Mutations in a nanobody directed at a DUF2188 domain-containing protein

The target, a DUF2188 domain-containing protein from Methylocystaceae: MATETIHIFQAWSAGKGNRLRAEAPIRFKSAAEAKGRAERGAEKFAGVVAISQVVDVDTGEVDENATVLFRAGRTPAEFGE

The starting nanobody: QVQLQESGGGLVQAGGSLRVSCAASGRTSNIKTTAWFRQAPGKEREFLAAMNVRGRTKYGDSVRGRFTISRDYAKNSVDLQLDGLRPEDTAVYYCAANELELLWPRGGFYAYWGQGTQVTVSS

The site spans target strands bearing I6, I8, W12, Q53 and V55, loops around P25 and T59–V62, and helical residues E78 and F79. The nanobody, numbered sequentially, meets it mainly through CDR3 (here positions 98–112), with CDR2 (52–58) beside the target's T59. All structures and binding outcomes are computer predictions, not measurements. Each design mutates the best nanobody so far, called the reference, and contacts run from a nanobody residue to its target partners.

1. R56→K alters a CDR2 residue resting on the target's T59, and Y112→W a CDR3 residue with no stable contact. Computed binding is essentially unchanged, so the reference stays. Lysine keeps both the positive charge and the T59 contact, while tryptophan finds no lasting partner.

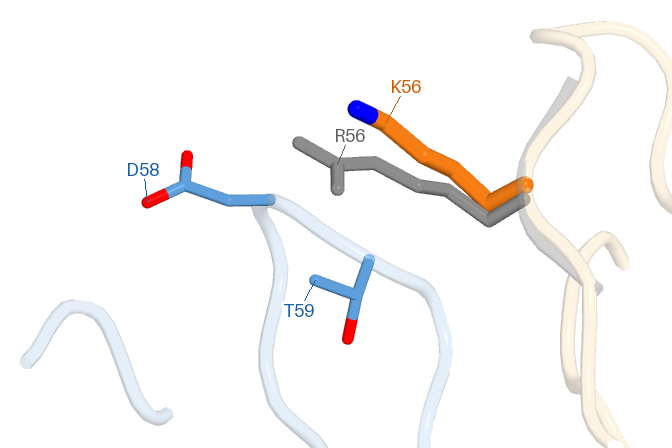
R56→K beside target D58 and T59, with the old side chain gray, the new one orange and target residues blue, as in all close-ups. Only one of the repeated predictions is pictured each time, with dashes for its possible hydrogen bonds; only those that persist from model to model count as bonds in the text.

2. R54→Y and R56→Q change CDR2 residues that graze target V57 and D58 and lie against T59, respectively. In CDR3, L100→V replaces a leucine against I8 and P25, and L103→I one that packs on G60 and shares a backbone hydrogen bond with it. The design ranks lower and has no reliable pose. Branching nearer the backbone may suit the leucine sites poorly, but no mutation is isolated.

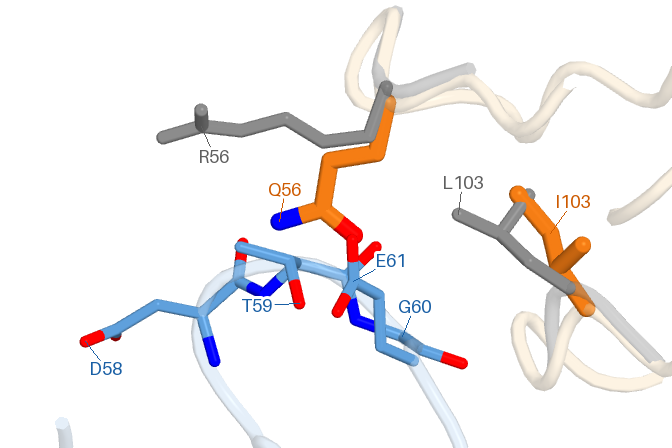
R56→Q and L103→I, overlaid on the reference pose, near target D58–E61.

3. R56→N shortens the side chain on target T59, and G108→N adds one where glycine's backbone hydrogen-bonds to W12. Predicted binding is stronger, and this becomes the reference. Both contacts persist, and N108 also reaches P76. Filling that space is a plausible benefit, although N56 may contribute.

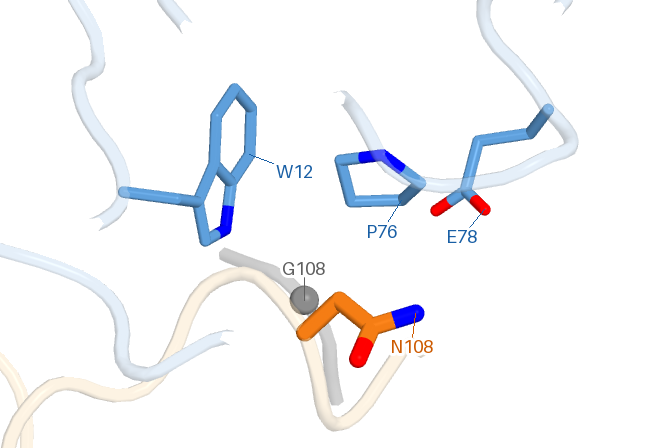
G108→N among target W12, P76 and E78.

4. E101→Y replaces a glutamate skimming target G60, and L102→V a leucine nestled against I6, V55 and V62. Computed binding goes down sharply. Tyrosine settles against G60, but valine misses I6, and the nanobody's E99 loses a contact with A24. Valine is probably too short to cover this hydrophobic patch.

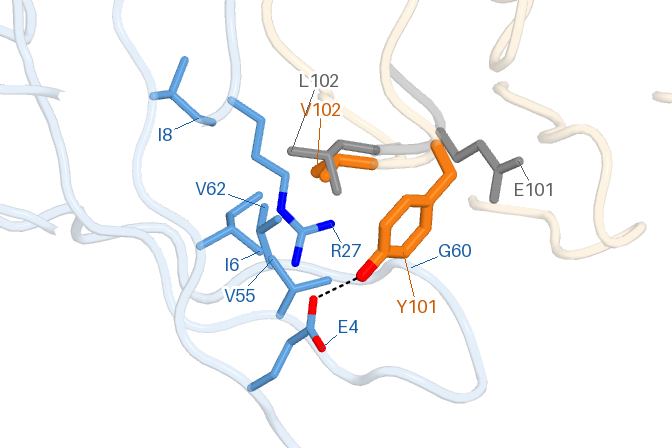
L102→V and E101→Y near target I6, V55, G60 and V62.

5. L100→N and L102→F replace the leucines on the target's I8/P25 and I6/V55/V62 patches. E101→L changes the residue near G60, and N108→D the one meeting W12 and P76. The design underperforms badly in silico, with no dependable pose. Polarity at 100, bulk at 102 or a negative charge near target E78 could each be responsible.

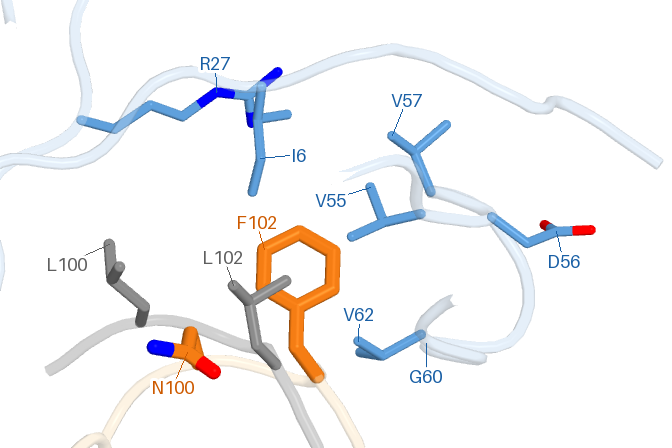
L102→F and L100→N near target I6, R27, V55 and V62.

6. N56→F puts a ring at the contact with target T59, while L102→I rebranches the side chain on I6, V55 and V62. Predicted binding is weaker. F56 adds D58, and target E61 gains a salt bridge from nanobody K58 and packing from L103. However, both I102 and nanobody W104 lose V62, which may outweigh those gains.

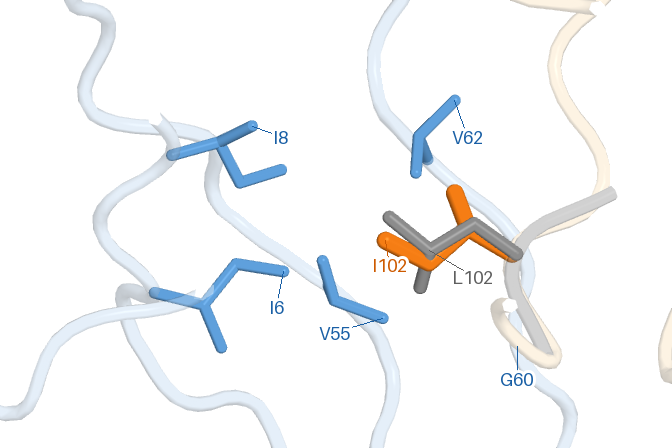
L102→I with target I6, V55 and V62.

7. N52→P and R54→K replace residues that, in this reference, hydrogen-bond to the target backbone at T59 and V57. N56→I alters the packing on T59, and F109→Y the ring against Q10 and F79. The design ranks far lower, and its placement is uncertain. Proline cannot donate asparagine's hydrogen bond, and tyrosine brings a hydroxyl into partly hydrophobic surroundings, so several causes are possible.

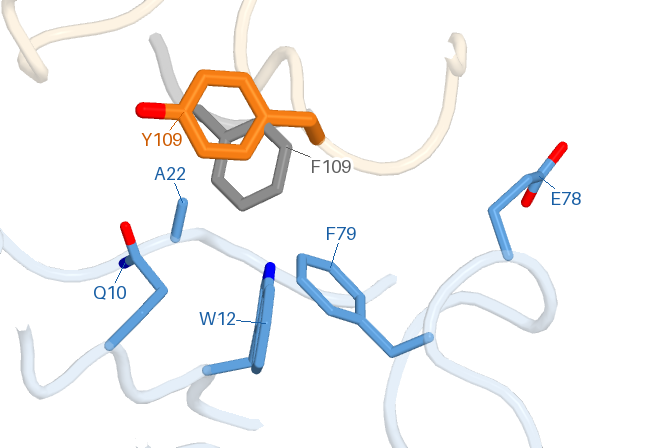
F109→Y near target Q10, W12 and F79.

8. E101→P acts alone, on a residue only brushing target G60. The mutation is predicted to diminish binding. Proline is just as peripheral, but nanobody E99 leaves A24 and N108 loses its backbone hydrogen bond to W12. The ring's restriction of the backbone may shift the rest of CDR3.

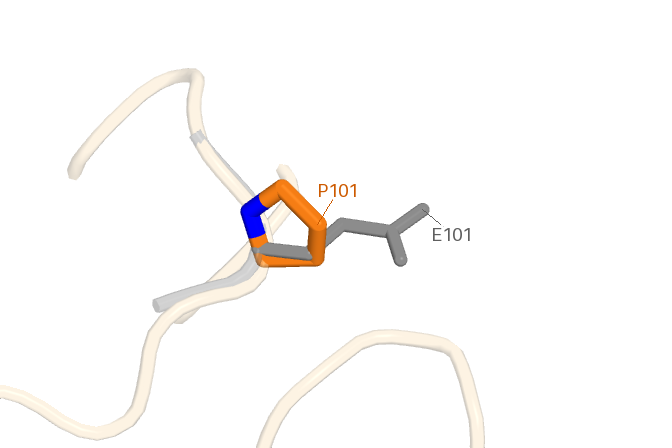
E101→P, with no target residue near enough to draw.

9. N52→W and N56→Q change the residues that hydrogen-bond to and rest on target T59. L103→S shrinks the leucine on G60, and R106→K alters an arginine now only grazing E64 and E78. Computed binding falls steeply, and no convincing pose emerges. Crowding by tryptophan and the loss of leucine's nonpolar surface could both disturb the grip on this target loop.

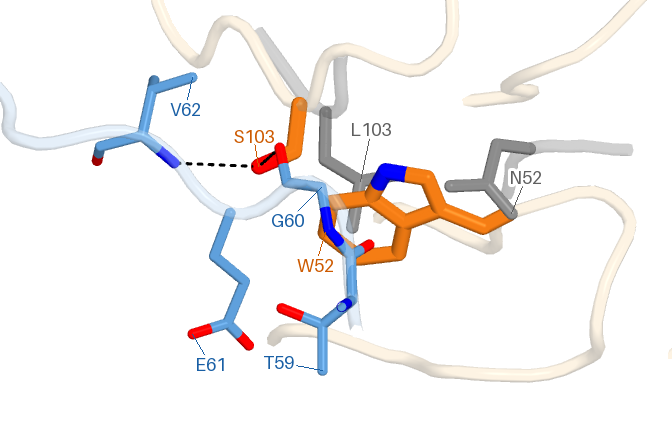
N52→W and L103→S along target T59–V62.

10. A111→V enlarges a residue lightly touching target A22, E23 and A24. The design underperforms the reference in silico. Valine adds only a faint contact with P25, while nanobody N98 and E99 lose their packing on P25 and A24. The extra bulk may push these neighbors off the target.

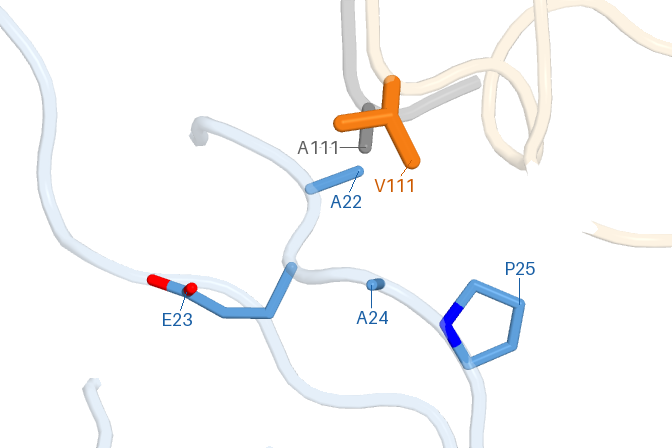
A111→V facing target A22–P25.

11. R54→Y replaces the arginine bonded to the backbone of target V57, and L100→I the leucine on I8 and P25. Predicted binding is much weaker, with no trustworthy pose. Isoleucine is as hydrophobic as leucine, so its shape, the loss of arginine, or both may be at fault.

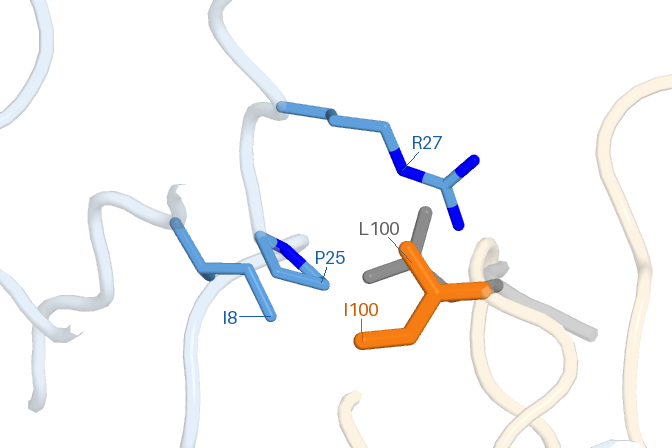
L100→I near target I8, P25 and R27.

12. L100→N is now made alone, at the same contact with target I8 and P25. Computed binding drops heavily, and the complex cannot be placed with confidence. Asparagine is of broadly similar shape but polar, suggesting that this patch needs a hydrocarbon partner. This mutation could by itself account for design 5.

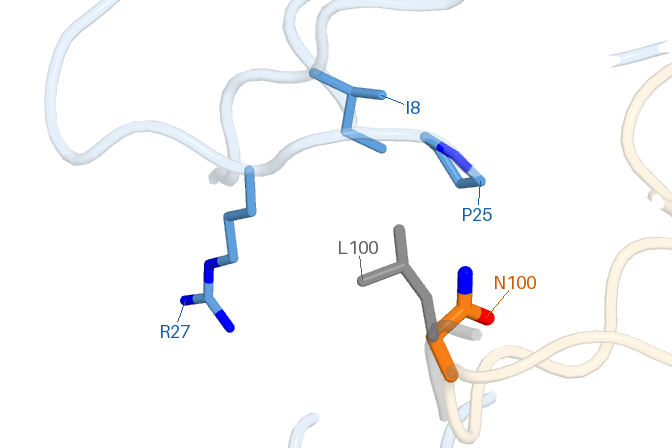
L100→N near target I8, P25 and R27.

13. L100→T shortens the residue on target I8 and P25, and P105→I replaces a proline at the edge of V62. The design ranks lower. Threonine loses I8 and scarcely reaches P25, and nanobody E99 leaves A24. New packing of I105 on E64 and a salt bridge from nanobody K58 to E61 apparently do not compensate.

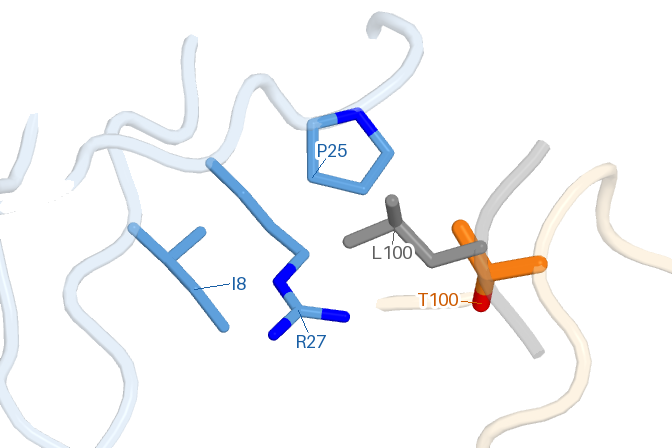
L100→T near target I8, P25 and R27.

14. R54→V removes the side chain that hydrogen-bonds to target V57, and F109→I the ring against Q10 and F79. The pair is predicted to diminish binding greatly, leaving the pose unresolved. Valine's side chain cannot form that bond, and isoleucine may lack phenylalanine's reach, but their effects cannot be separated.

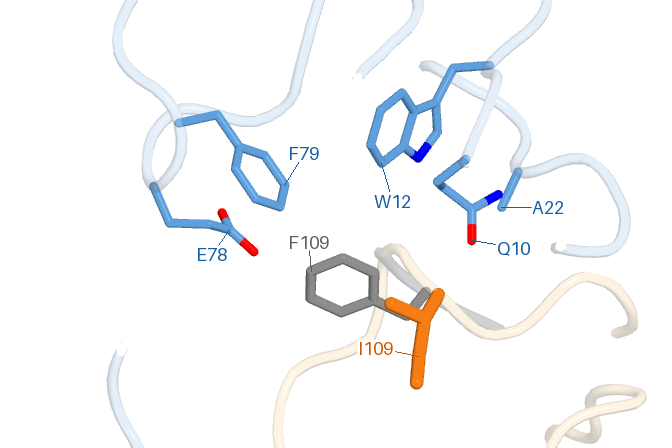
F109→I, overlaid on the reference pose, near target Q10, W12 and F79.

15. F109→M alone changes the residue against target Q10 and F79. Computed binding goes up, and the mutation joins the reference. Methionine has the same partners, so the contacts do not explain the gain. Its flexible, unbranched chain may simply fit more comfortably.

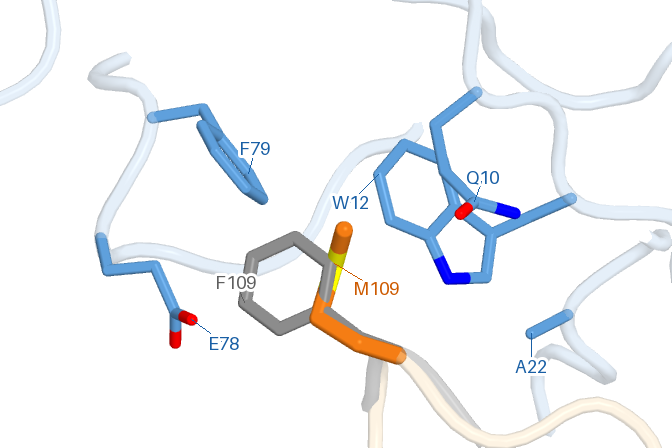
F109→M near target Q10, W12 and F79.

16. E99→P and E101→P replace glutamates lying on target A24 and just touching G60. W104→R replaces the ring on Q53 and V62, and N108→L an asparagine that meets W12 and P76 and now also hydrogen-bonds to E78. The design far outperforms the reference in silico and takes its place. P99 covers A24 and P25, R104 hydrogen-bonds to Q53, and L108 adds L20 while keeping P76 and the backbone bond to W12. P101 remains peripheral, nanobody A111 gains A24, and M109 loses Q10. Better nonpolar coverage and a more positive loop near target E61 and E64 may both help. No single mutation can be credited, and E101→P, unfavorable alone, is either tolerated or useful here.

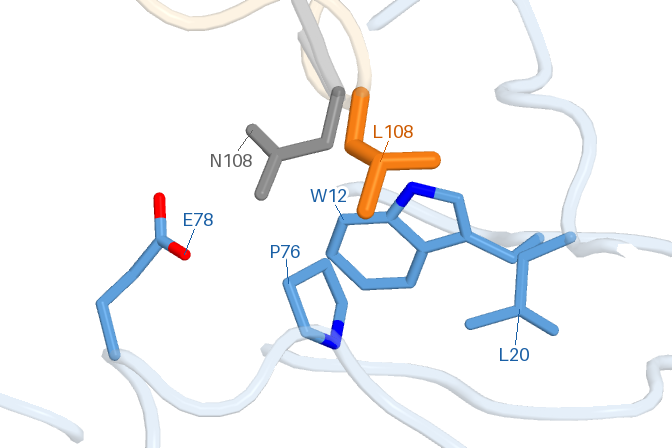
N108→L among target W12, L20, P76 and E78.

17. N52→S shortens the residue bonded to target T59, and R54→K changes one now only skimming D58. L108→W enlarges the residue at W12, L20 and P76, while M109→T shrinks the one on F79. The design ranks much lower. S52 has no stable contact, K54 stays marginal, W108 trades L20 for packing on Q10 and W12, and T109 loses F79. Nanobody R104 and P105 gain V62 and E64, but the lost contacts probably matter more.

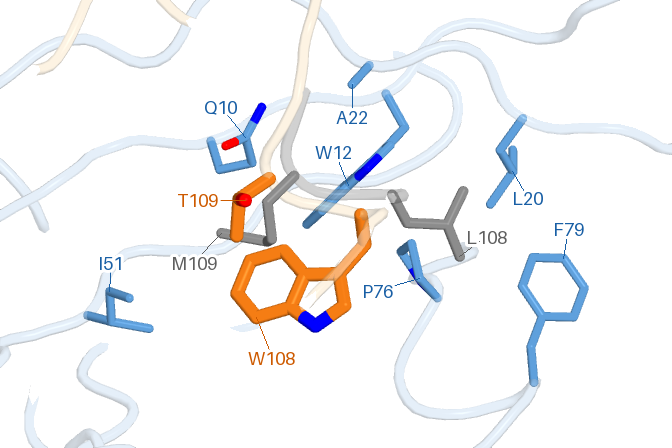
L108→W and M109→T near target Q10, W12, L20, P76 and F79.

18. P99→L alters the residue on target A24 and P25, L103→V the one on G60, P105→I one grazing E64, and L108→F the one at W12, L20 and P76. Predicted binding is far weaker. V103 and I105 keep their predecessors' contacts, but L99 loses P25, and F108 exchanges L20 for E78 and F79. Those losses, or a looser loop without these prolines, may explain the fall.

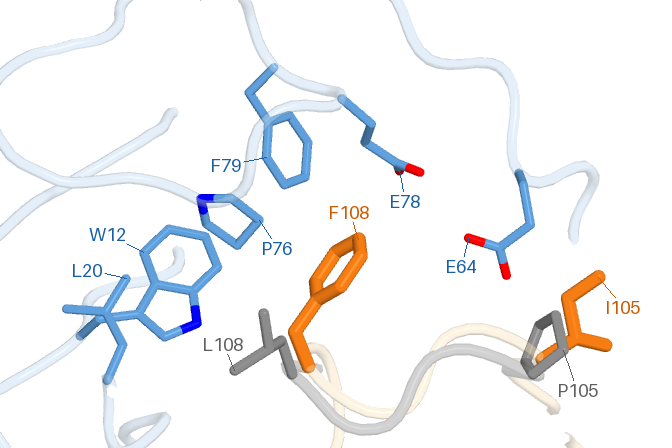
L108→F and P105→I near target W12, L20, E64, P76, E78 and F79.

Design 16 is the best overall, ranking far above the start with a confidently predicted interface. It carries R56→N, E99→P, E101→P, W104→R, G108→L and F109→M.

Its sequence: QVQLQESGGGLVQAGGSLRVSCAASGRTSNIKTTAWFRQAPGKEREFLAAMNVRGNTKYGDSVRGRFTISRDYAKNSVDLQLDGLRPEDTAVYYCAANPLPLLRPRGLMYAYWGQGTQVTVSS

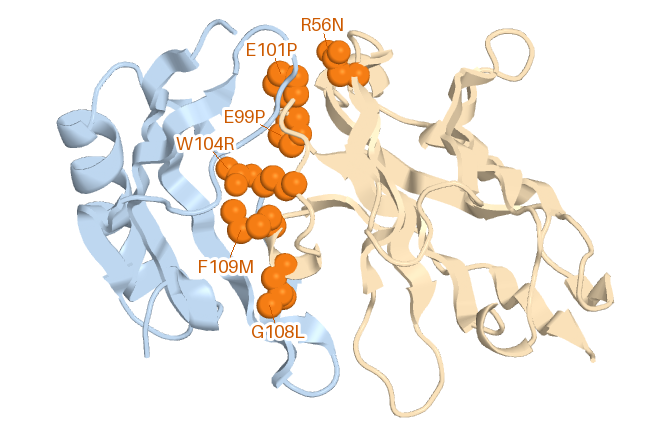
The final complex, with the target pale blue, the nanobody pale orange and the mutated side chains as orange spheres.

Against this target, the predictions favor a CDR3 that lays well-fitted nonpolar side chains across the site: leucine at 100 on target I8 and P25, leucine at 102 on I6, V55 and V62, and methionine at 109 on F79. They also favor, as a combination, proline at 99 on A24 and P25, proline at 101, arginine at 104 bonded to Q53, and leucine at 108 reaching L20 and P76. Hydrogen bonds from the backbones of nanobody L103 and L108 to target G60 and W12 secure the loop. In CDR2, the best design keeps N52 bonded to the target's T59 backbone, N56 against T59 and K58 paired with E61.

Single mutations argue against asparagine at 100, valine in place of the small alanine at 111, and proline at 101 on its own. Replacing nanobody N52, R54, L102, L103 or P105, or putting an aromatic ring at 108, is also disfavored, though only in combination with other mutations. Added contacts alone do not ensure better predicted binding, particularly when existing hydrophobic packing is given up.